The target is a peptidase M15C domain-containing protein.

Target sequence: MINSRNISDLHIKVQPLCEKFLDECKKSGIDILITSTYRDIEIQNALYAQGRTTPGHIVTNARGGQSFHQYHVAFDTVPVICGKPVWDDMQVWLSIGHIGKSCGLEWAGDWKSFPEKPHFQFTGGLSLRDFQAGKTLPE

Starting minibinder sequence: QEYYSLFELPDGTVVEITSRLMPLMDEAADAVFNEDDDAALQRVLARMEALADAGGPAAPSTRAIKEAVRRDPEATLERFLRH

Predicted starting complex, target first:
Amino acid sequence: MINSRNISDLHIKVQPLCEKFLDECKKSGIDILITSTYRDIEIQNALYAQGRTTPGHIVTNARGGQSFHQYHVAFDTVPVICGKPVWDDMQVWLSIGHIGKSCGLEWAGDWKSFPEKPHFQFTGGLSLRDFQAGKTLPE
Amino acid sequence: QEYYSLFELPDGTVVEITSRLMPLMDEAADAVFNEDDDAALQRVLARMEALADAGGPAAPSTRAIKEAVRRDPEATLERFLRH
Repeated sequence: MINSRNISDLHIKVQPLCEKFLDECKKSGIDILITSTYRDIEIQNALYAQGRTTPGHIVTNARGGQSFHQYHVAFDTVPVICGKPVWDDMQVWLSIGHIGKSCGLEWAGDWKSFPEKPHFQFTGGLSLRDFQAGKTLPE
Repeated sequence: QEYYSLFELPDGTVVEITSRLMPLMDEAADAVFNEDDDAALQRVLARMEALADAGGPAAPSTRAIKEAVRRDPEATLERFLRH
């Protein structure tokens, strides 16, 4: 089971977008803790089971094979201000969401379906089906 | 007890997705993305239609989601799988 937090496990085209995002947030006084990058099929299936066959709240609709995290193009965040994670400040989330979009990332806090403030991604216009078929971002 | 969330269709329309529809969306996503099994997808679409035919305030939304899955299964189901 692999749930990576390493930027080096992002696709080579996504790494510089993530790094630019971290730098721009830091210039605005916001440190970012990367909480997830690559997830393997086994960890994604375990997350899917939560609130269904294992205890807890439902946290994802995606089984293994169905998450952009498995294809190295997504990462999760929490903003850190004055050494403390800031989970419940919508203005901070809107700020880092705006910064991420200015760096070329898609921010899941904008999604109308199941919004996820921590989640950022760059799919390069490829669909989930494209990644499943073995397509990757052009290098 | 049934509850619902908002769901954006590929055309930008926002509808309700009910807790009863969620398992059918799970099965449809598995059929499309993991099994590549059109016959399984068609059976799930029939069950979505039956759910909508049972009535209730969410029936129009359920039918709209079923039709979006029928017309553009990958784009519609990807929106469900976004996490």

All structures and binding outcomes here are computational predictions, and none has been measured.

## Mutant 1: position 82

The binder's R82, in its C-terminal loop, rests against target W111. What happens with R to A at position 82?

Result: Predicted binding is reduced, and the starting design remains the incumbent. The calculation finds no reliable bound arrangement. Alanine is probably too short to cover the tryptophan ring as arginine does.

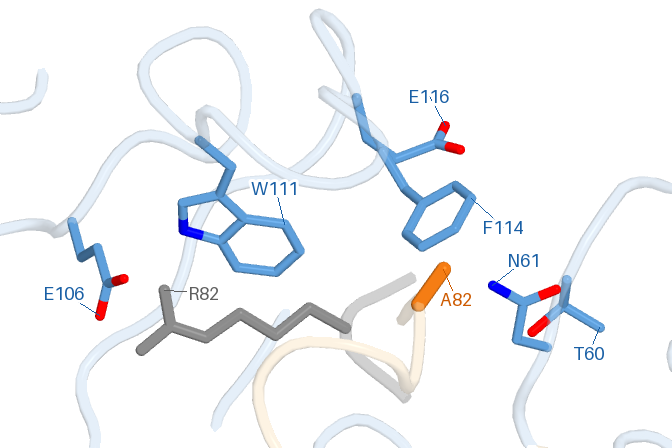
R to A at position 82, with the old side chain gray, the new one orange and target residues, including W111 and E116, blue. Here and below, any dashes link polar atoms that lie close in one sampled model; some don't hold up in repeat predictions, and the text doesn't count them.

## Mutant 2: position 8

In the binder's first strand, E8 touches target K112 and hydrogen bonds through its backbone to target S113. How does E to G at position 8 fare?

Result: It scores below the incumbent and cannot be placed confidently on the target. Glycine removes the side chain that meets K112, and its flexibility may also loosen the strand.

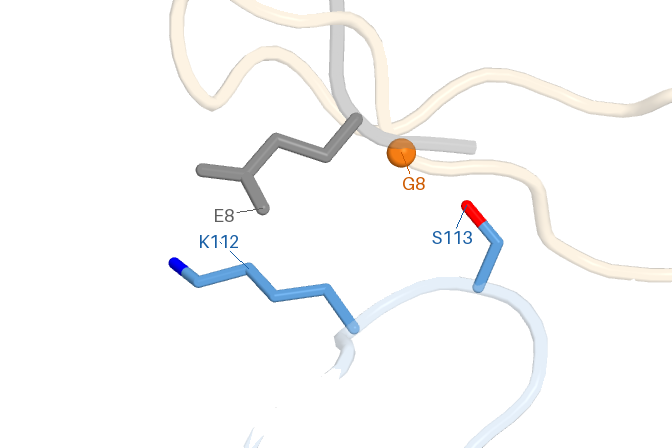
E to G at position 8, beside target K112 and S113.

## Mutant 3: positions 26 and 33

On the binder's first helix, D26 hydrogen bonds to target Y48 and, through its backbone, R63. Binder F33 lies against target L128, R129 and Q132. What follows from D to F at position 26 with F to L at position 33?

Result: The calculation disfavors the pair and gives no dependable complex. Losing either a hydrogen-bonding carboxylate or a broad aromatic face could be responsible.

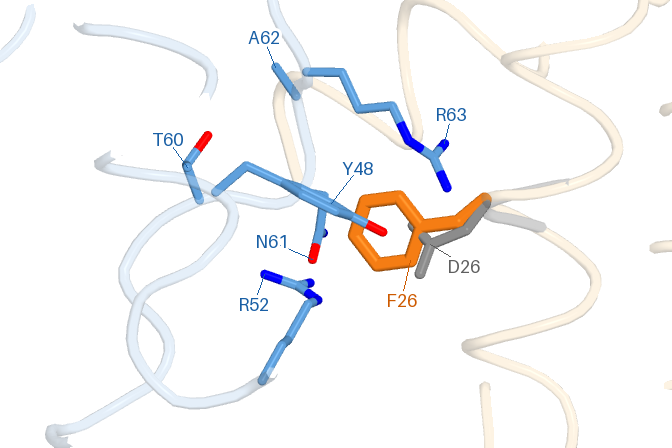
D to F at position 26, overlaid on the incumbent's pose near target Y48, R52 and R63.

## Mutant 4: position 80

The binder's F80, on its fourth helix, contacts target N61 and F114, and its backbone hydrogen bonds to N61. What does F to Y at position 80 do?

Result: Predicted binding is improved, and this mutant becomes the incumbent. Y80 keeps the same contacts, so they do not explain the gain. Elsewhere, binder D30 gains a hydrogen bond to target Q66, binder H83 shifts its packing from target N61 to V59, and binder V14 leaves target K112.

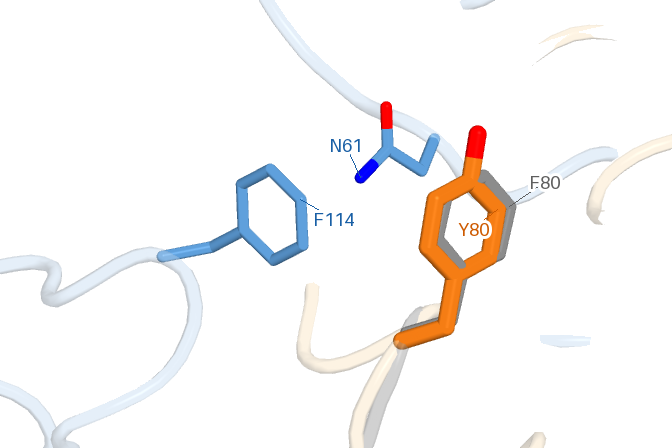
F to Y at position 80, with target N61 and F114.

## Mutant 5: positions 33 and 79

Binder F33 now sits against target L128 and Q132, while R79, on the binder's fourth helix, only grazes target S113 and F114. How do F to W at position 33 and R to K at position 79 perform together?

Result: Predicted binding is much weaker, with no trustworthy placement. Tryptophan may be too bulky for the site at position 33, though the lysine's share cannot be separated.

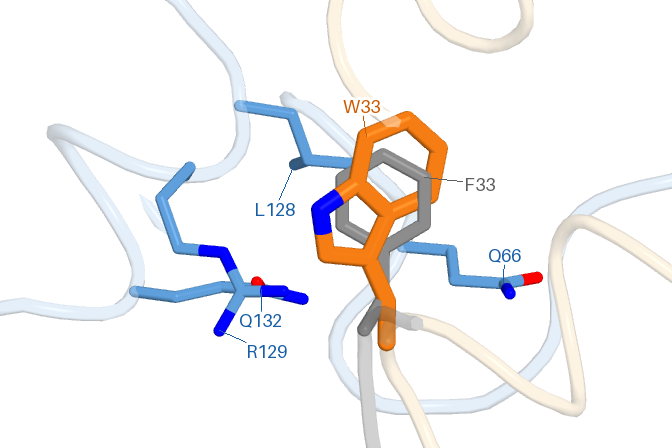
F to W at position 33, near target L128, R129 and Q132.

## Mutant 6: positions 8 and 81

Binder E8 meets target K112 and S113, and L81, on the binder's fourth helix, nestles against target A62 and Q66. What comes of E to D at position 8 plus L to R at position 81?

Result: The mutant scores far below the incumbent, and its bound position is uncertain. The shorter acid may reach K112 poorly, or a long, charged arginine may fit badly beside A62.

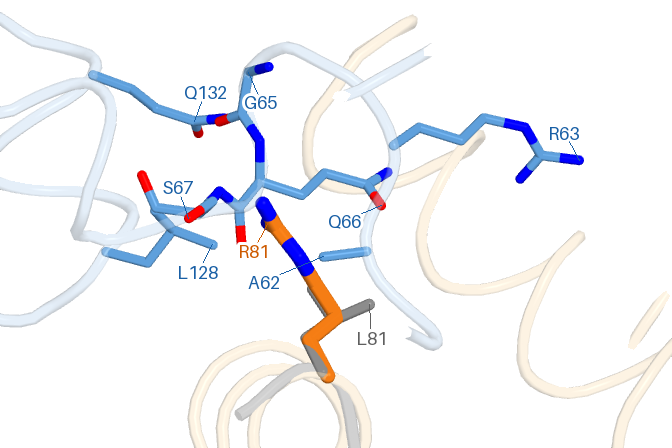
L to R at position 81, superposed on the incumbent's pose beside target A62, Q66 and L128.

## Mutant 7: position 83

The binder's terminal H83 touches target V59, T60 and E116, and hydrogen bonds with E116, S67 and the V59 backbone. What is the effect of H to T at position 83?

Result: Predicted binding is essentially unchanged, and the incumbent keeps histidine. T83 still touches target T60 and E116, and hydrogen bonds to T60 and the N61 backbone. One set of polar contacts appears to substitute for another.

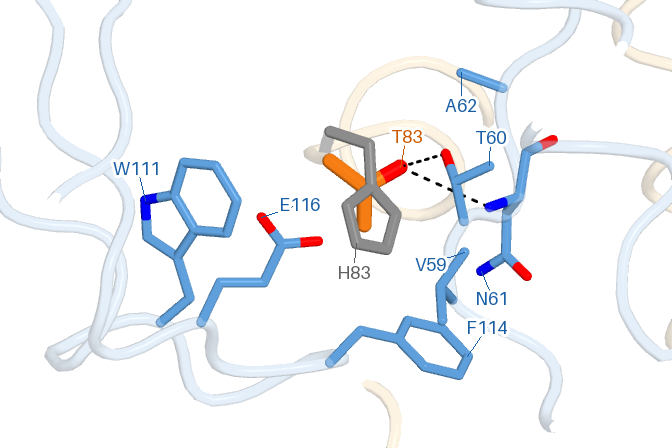
H to T at position 83, among target V59, T60, N61 and E116.

## Mutant 8: position 17

In the binder's second strand, I17 makes only glancing contact with target F114. How does I to F at position 17 compare?

Result: Predicted binding is much stronger, making this the new incumbent. F17 settles against target F114, and binder M22 moves from F114 to target I58, although the bond between binder D30 and target Q66 is lost. The larger ring probably closes a gap and frees the methionine to cover another hydrophobic patch.

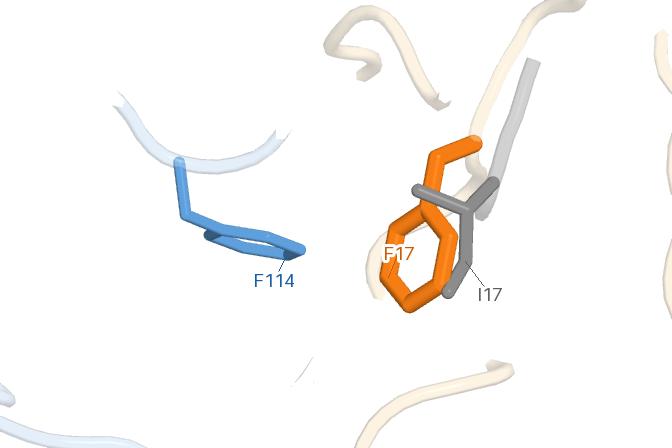
I to F at position 17, next to target F114.

## Mutant 9: positions 17 and 26

Binder F17 rests on target F114, while binder D26 hydrogen bonds to target Y48 and forms a salt bridge with target R52. What happens with F to I at position 17 and D to N at position 26?

Result: The pair is predicted to bind far worse. I17 scarcely reaches F114, and binder M22 returns there from target I58. N26 keeps the Y48 bond but, being neutral, loses the salt bridge. Undoing mutant 8 probably explains much of the drop, leaving the cost of the lost charge unclear.

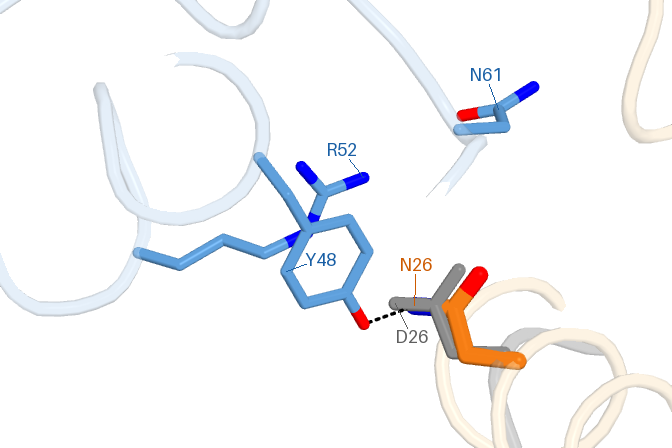
D to N at position 26, with target Y48, R52 and N61.

## Mutant 10: position 80

The ring of binder Y80 lies against target N61 and F114. Where does Y to N at position 80 rank?

Result: It scores below the incumbent. N80 keeps the backbone bond to N61 and adds a hydrogen bond to target S113, but the ring's packing disappears. Binder F7 also loses target S113 and F114. The new polar contact apparently cannot replace the aromatic surface.

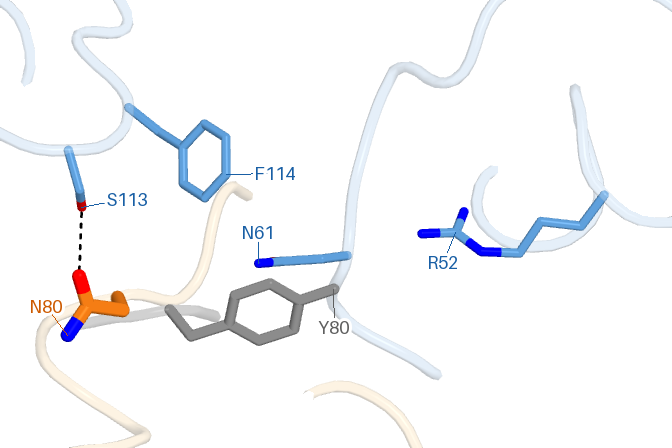
Y to N at position 80, near target N61, S113 and F114.

## Mutant 11: position 81

Binder L81 sits against target A62 and Q66. What does the calculation make of L to Y at position 81?

Result: It is strongly disfavored, even though Y81 keeps both partners, reaches target N61 and L128, and hydrogen bonds to Q66. Binder R82 leaves target W111 for I58, V59 and T60, and binder H83 loses its packing with target T60. The bulky ring seems to displace the binder's tail.

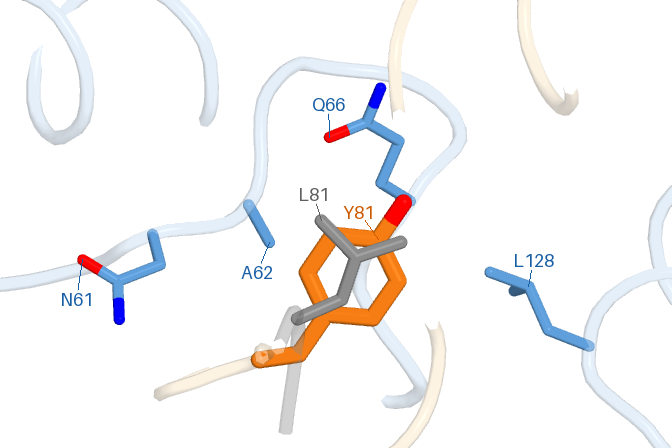
L to Y at position 81, among target N61, A62, Q66 and L128.

## Mutant 12: positions 7 and 82

F7, in the binder's first strand, touches target S113 and F114, and binder R82 lies on target W111. How do F to P at position 7 and R to E at position 82 fare?

Result: Predicted binding is weaker, and the binder shifts on the target. E82 contacts target S67, F68, W111 and H119, but P7 finds no lasting partner. Binder E8 and F17 lose their contacts with target K112 through F114. Proline may distort the strand, although the charge reversal could also drive the shift.

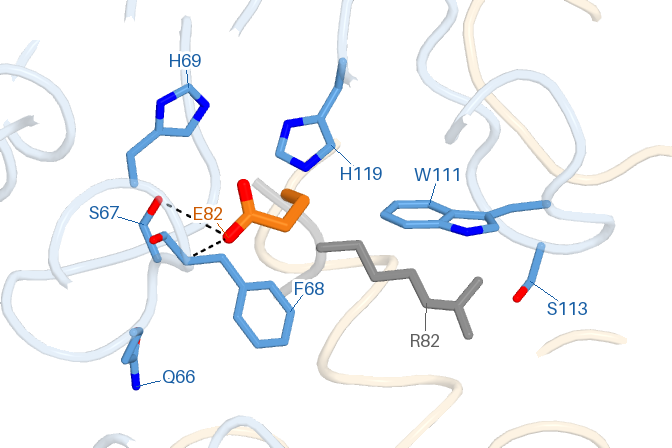
R to E at position 82, with target S67, F68, W111 and H119.

## Mutant 13: position 80

Binder Y80 spans target N61 and F114. What follows from Y to Q at position 80?

Result: Predicted binding is reduced. Q80 touches F114 and hydrogen bonds to N61 through both side chain and backbone, but no longer packs against it. Binder M22 loses target I58, and binder R82 loses target W111. A flexible amide may brace this region less well than a ring.

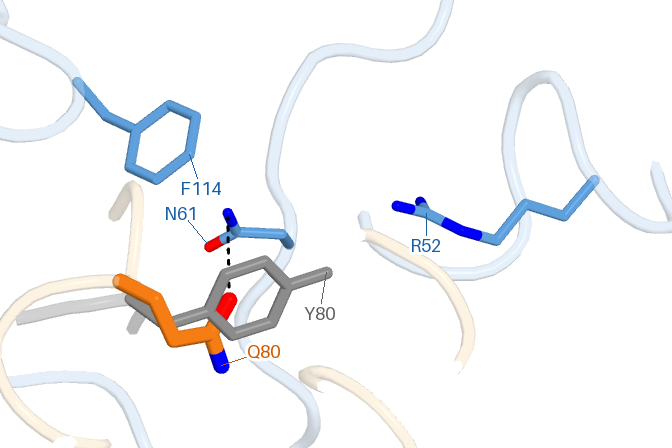
Y to Q at position 80, beside target R52, N61 and F114.

## Mutant 14: position 78

On the binder's fourth helix, E78 touches target S127 and L128 and hydrogen bonds to the L128 backbone. What does E to F at position 78 bring?

Result: Predicted binding is greatly reduced, and no convincing complex emerges. Phenylalanine cannot make that hydrogen bond, and its rigid ring may crowd the site.

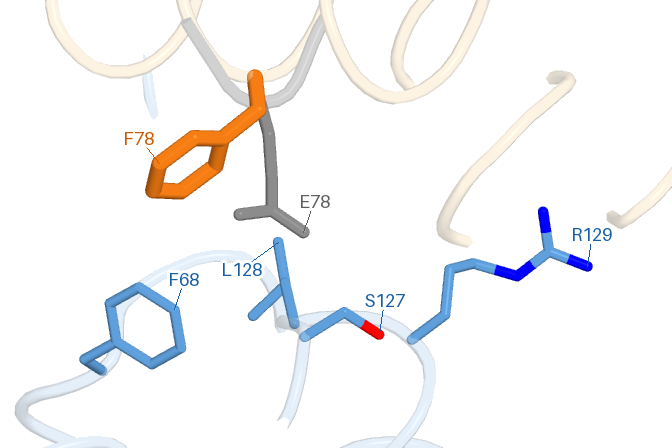
E to F at position 78, near target F68, S127 and L128.

## Mutant 15: position 80

Binder Y80 shares target F114 with binder F17 and also contacts target N61. In this setting, how does Y to F at position 80 score?

Result: It scores below the incumbent, in agreement with mutant 4. F80 has the same partners, and binder M22 regains contact with F114. The hydroxyl seems to help, but no direct contact shows why.

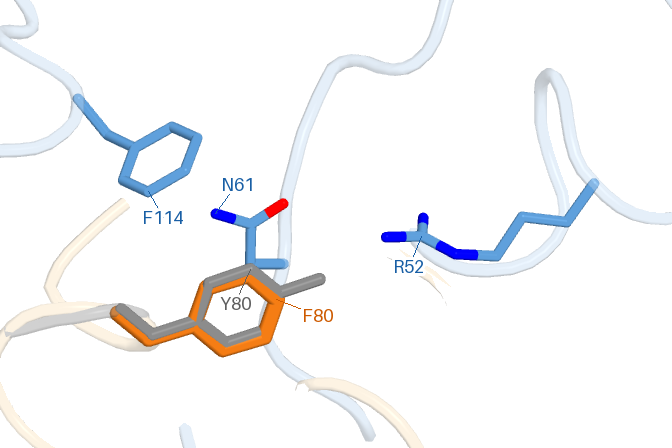
Y to F at position 80, with target R52, N61 and F114.

## Mutant 16: position 78

Binder E78 lies beside target S127 and accepts a hydrogen bond from the backbone of target L128. What happens with E to L at position 78?

Result: This mutant is predicted to bind worse. L78 rests against target F68 and L128 without the hydrogen bond. Together with mutant 14, this suggests that hydrophobic contact does not repay the loss of the carboxylate, though leucine fits more easily than phenylalanine.

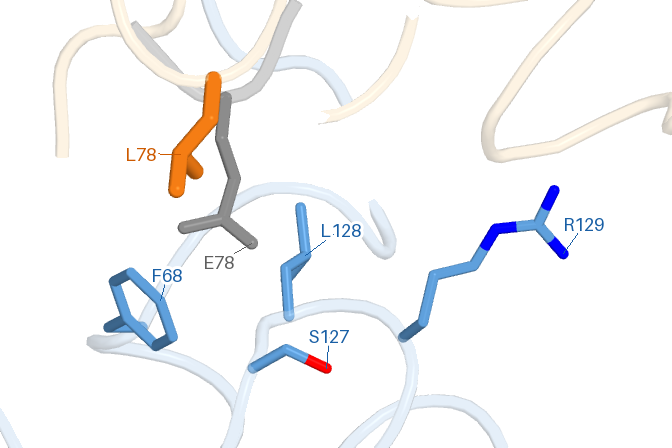
E to L at position 78, beside target F68, S127 and L128.

## Mutant 17: position 17

Binder F17 presents its ring to target F114. What is the effect of F to V at position 17?

Result: Predicted binding is far weaker. V17 still touches F114, and binder E8 gains a salt bridge with target K112, but binder M22 loses target I58. Like isoleucine, valine probably fills too little of the space beside F114.

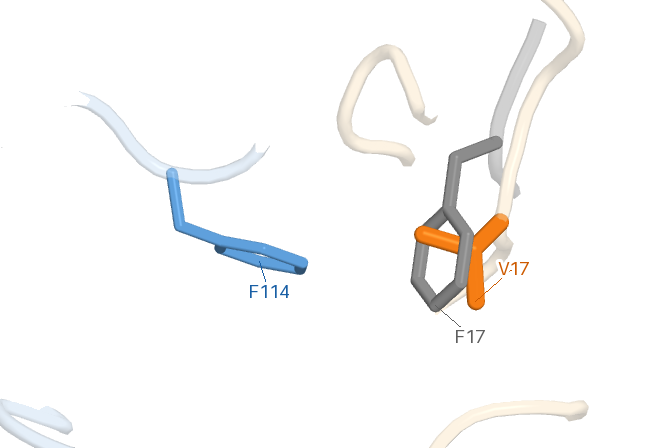
F to V at position 17, next to target F114.

## Mutant 18: position 33

Binder F33 covers target L128 and Q132, with a backbone hydrogen bond to Q132. How does F to L at position 33 perform alone?

Result: The calculation strongly disfavors it and cannot settle on a bound pose. Leucine is hydrophobic too, so the size and flat shape of phenylalanine probably matter. This mutation may also have contributed to the loss in mutant 3.

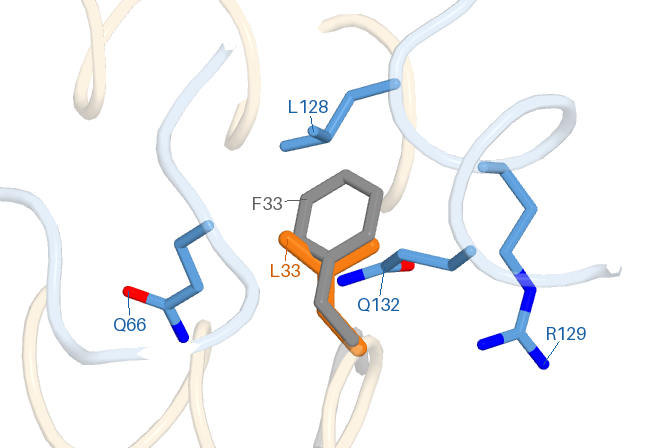
F to L at position 33, near target L128, R129 and Q132.

## Mutant 19: positions 6 and 81

L6, in the binder's first strand, just brushes target K112 and S113, while binder L81 contacts target A62 and Q66. What comes of L to P at position 6 with L to V at position 81?

Result: Predicted binding is improved, and the mutant becomes the incumbent. P6 only skims target K112, S113 and F114, V81 keeps leucine's partners, and binder D36 gains a salt bridge with target R129. Valine may fit more comfortably, or proline may stiffen the backbone, but neither can be credited alone.

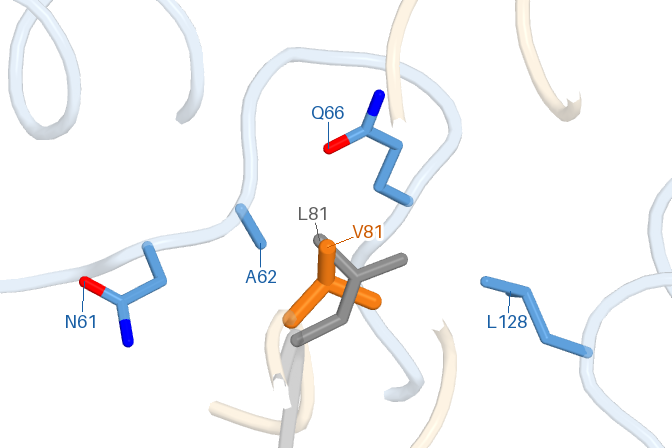
L to V at position 81, among target N61, A62, Q66 and L128.

## What the target wants

Mutant 19 is the best design overall and scores far above the start. It carries L to P at position 6, I to F at position 17, F to Y at position 80 and L to V at position 81.

Final sequence: QEYYSPFELPDGTVVEFTSRLMPLMDEAADAVFNEDDDAALQRVLARMEALADAGGPAAPSTRAIKEAVRRDPEATLERYVRH

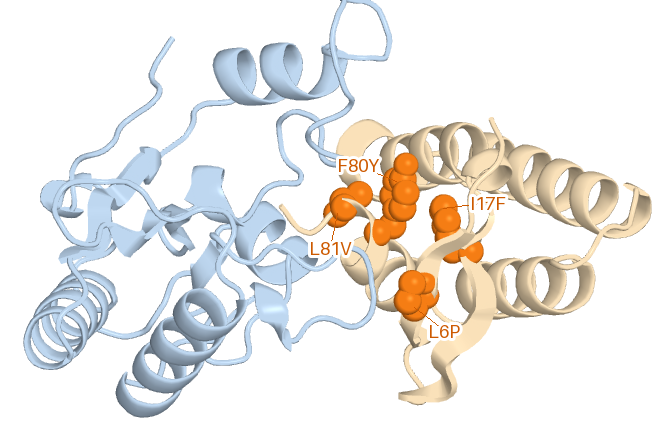
The whole final complex, with the target pale blue, the binder pale orange and side chains that differ from the start as orange spheres.

The predictions favor aromatic rings around target F114: phenylalanine at binder position 17 over isoleucine or valine, and tyrosine at 80 over phenylalanine or an amide. Against target L128 and Q132, they favor phenylalanine at binder position 33.

Acidic binder residues supply much of the modelled polar interface. E78, bonded to the target's L128 backbone, outranks both hydrophobic replacements, and E8, beside target K112, outranks glycine. Binder D26 meets target Y48 and R52, binder D30 pairs with target R63, and binder D36 and E74 pair with target R129, though their individual worth is untested.

Near the binder's C-terminus, the predictions favor a modest aliphatic residue at 81, arginine at 82 against target W111, and either histidine or threonine at 83. They disfavor bulk at 81, trimming 82 to alanine, and giving up the rings at 17, 33 or 80, even when new contacts appear in exchange.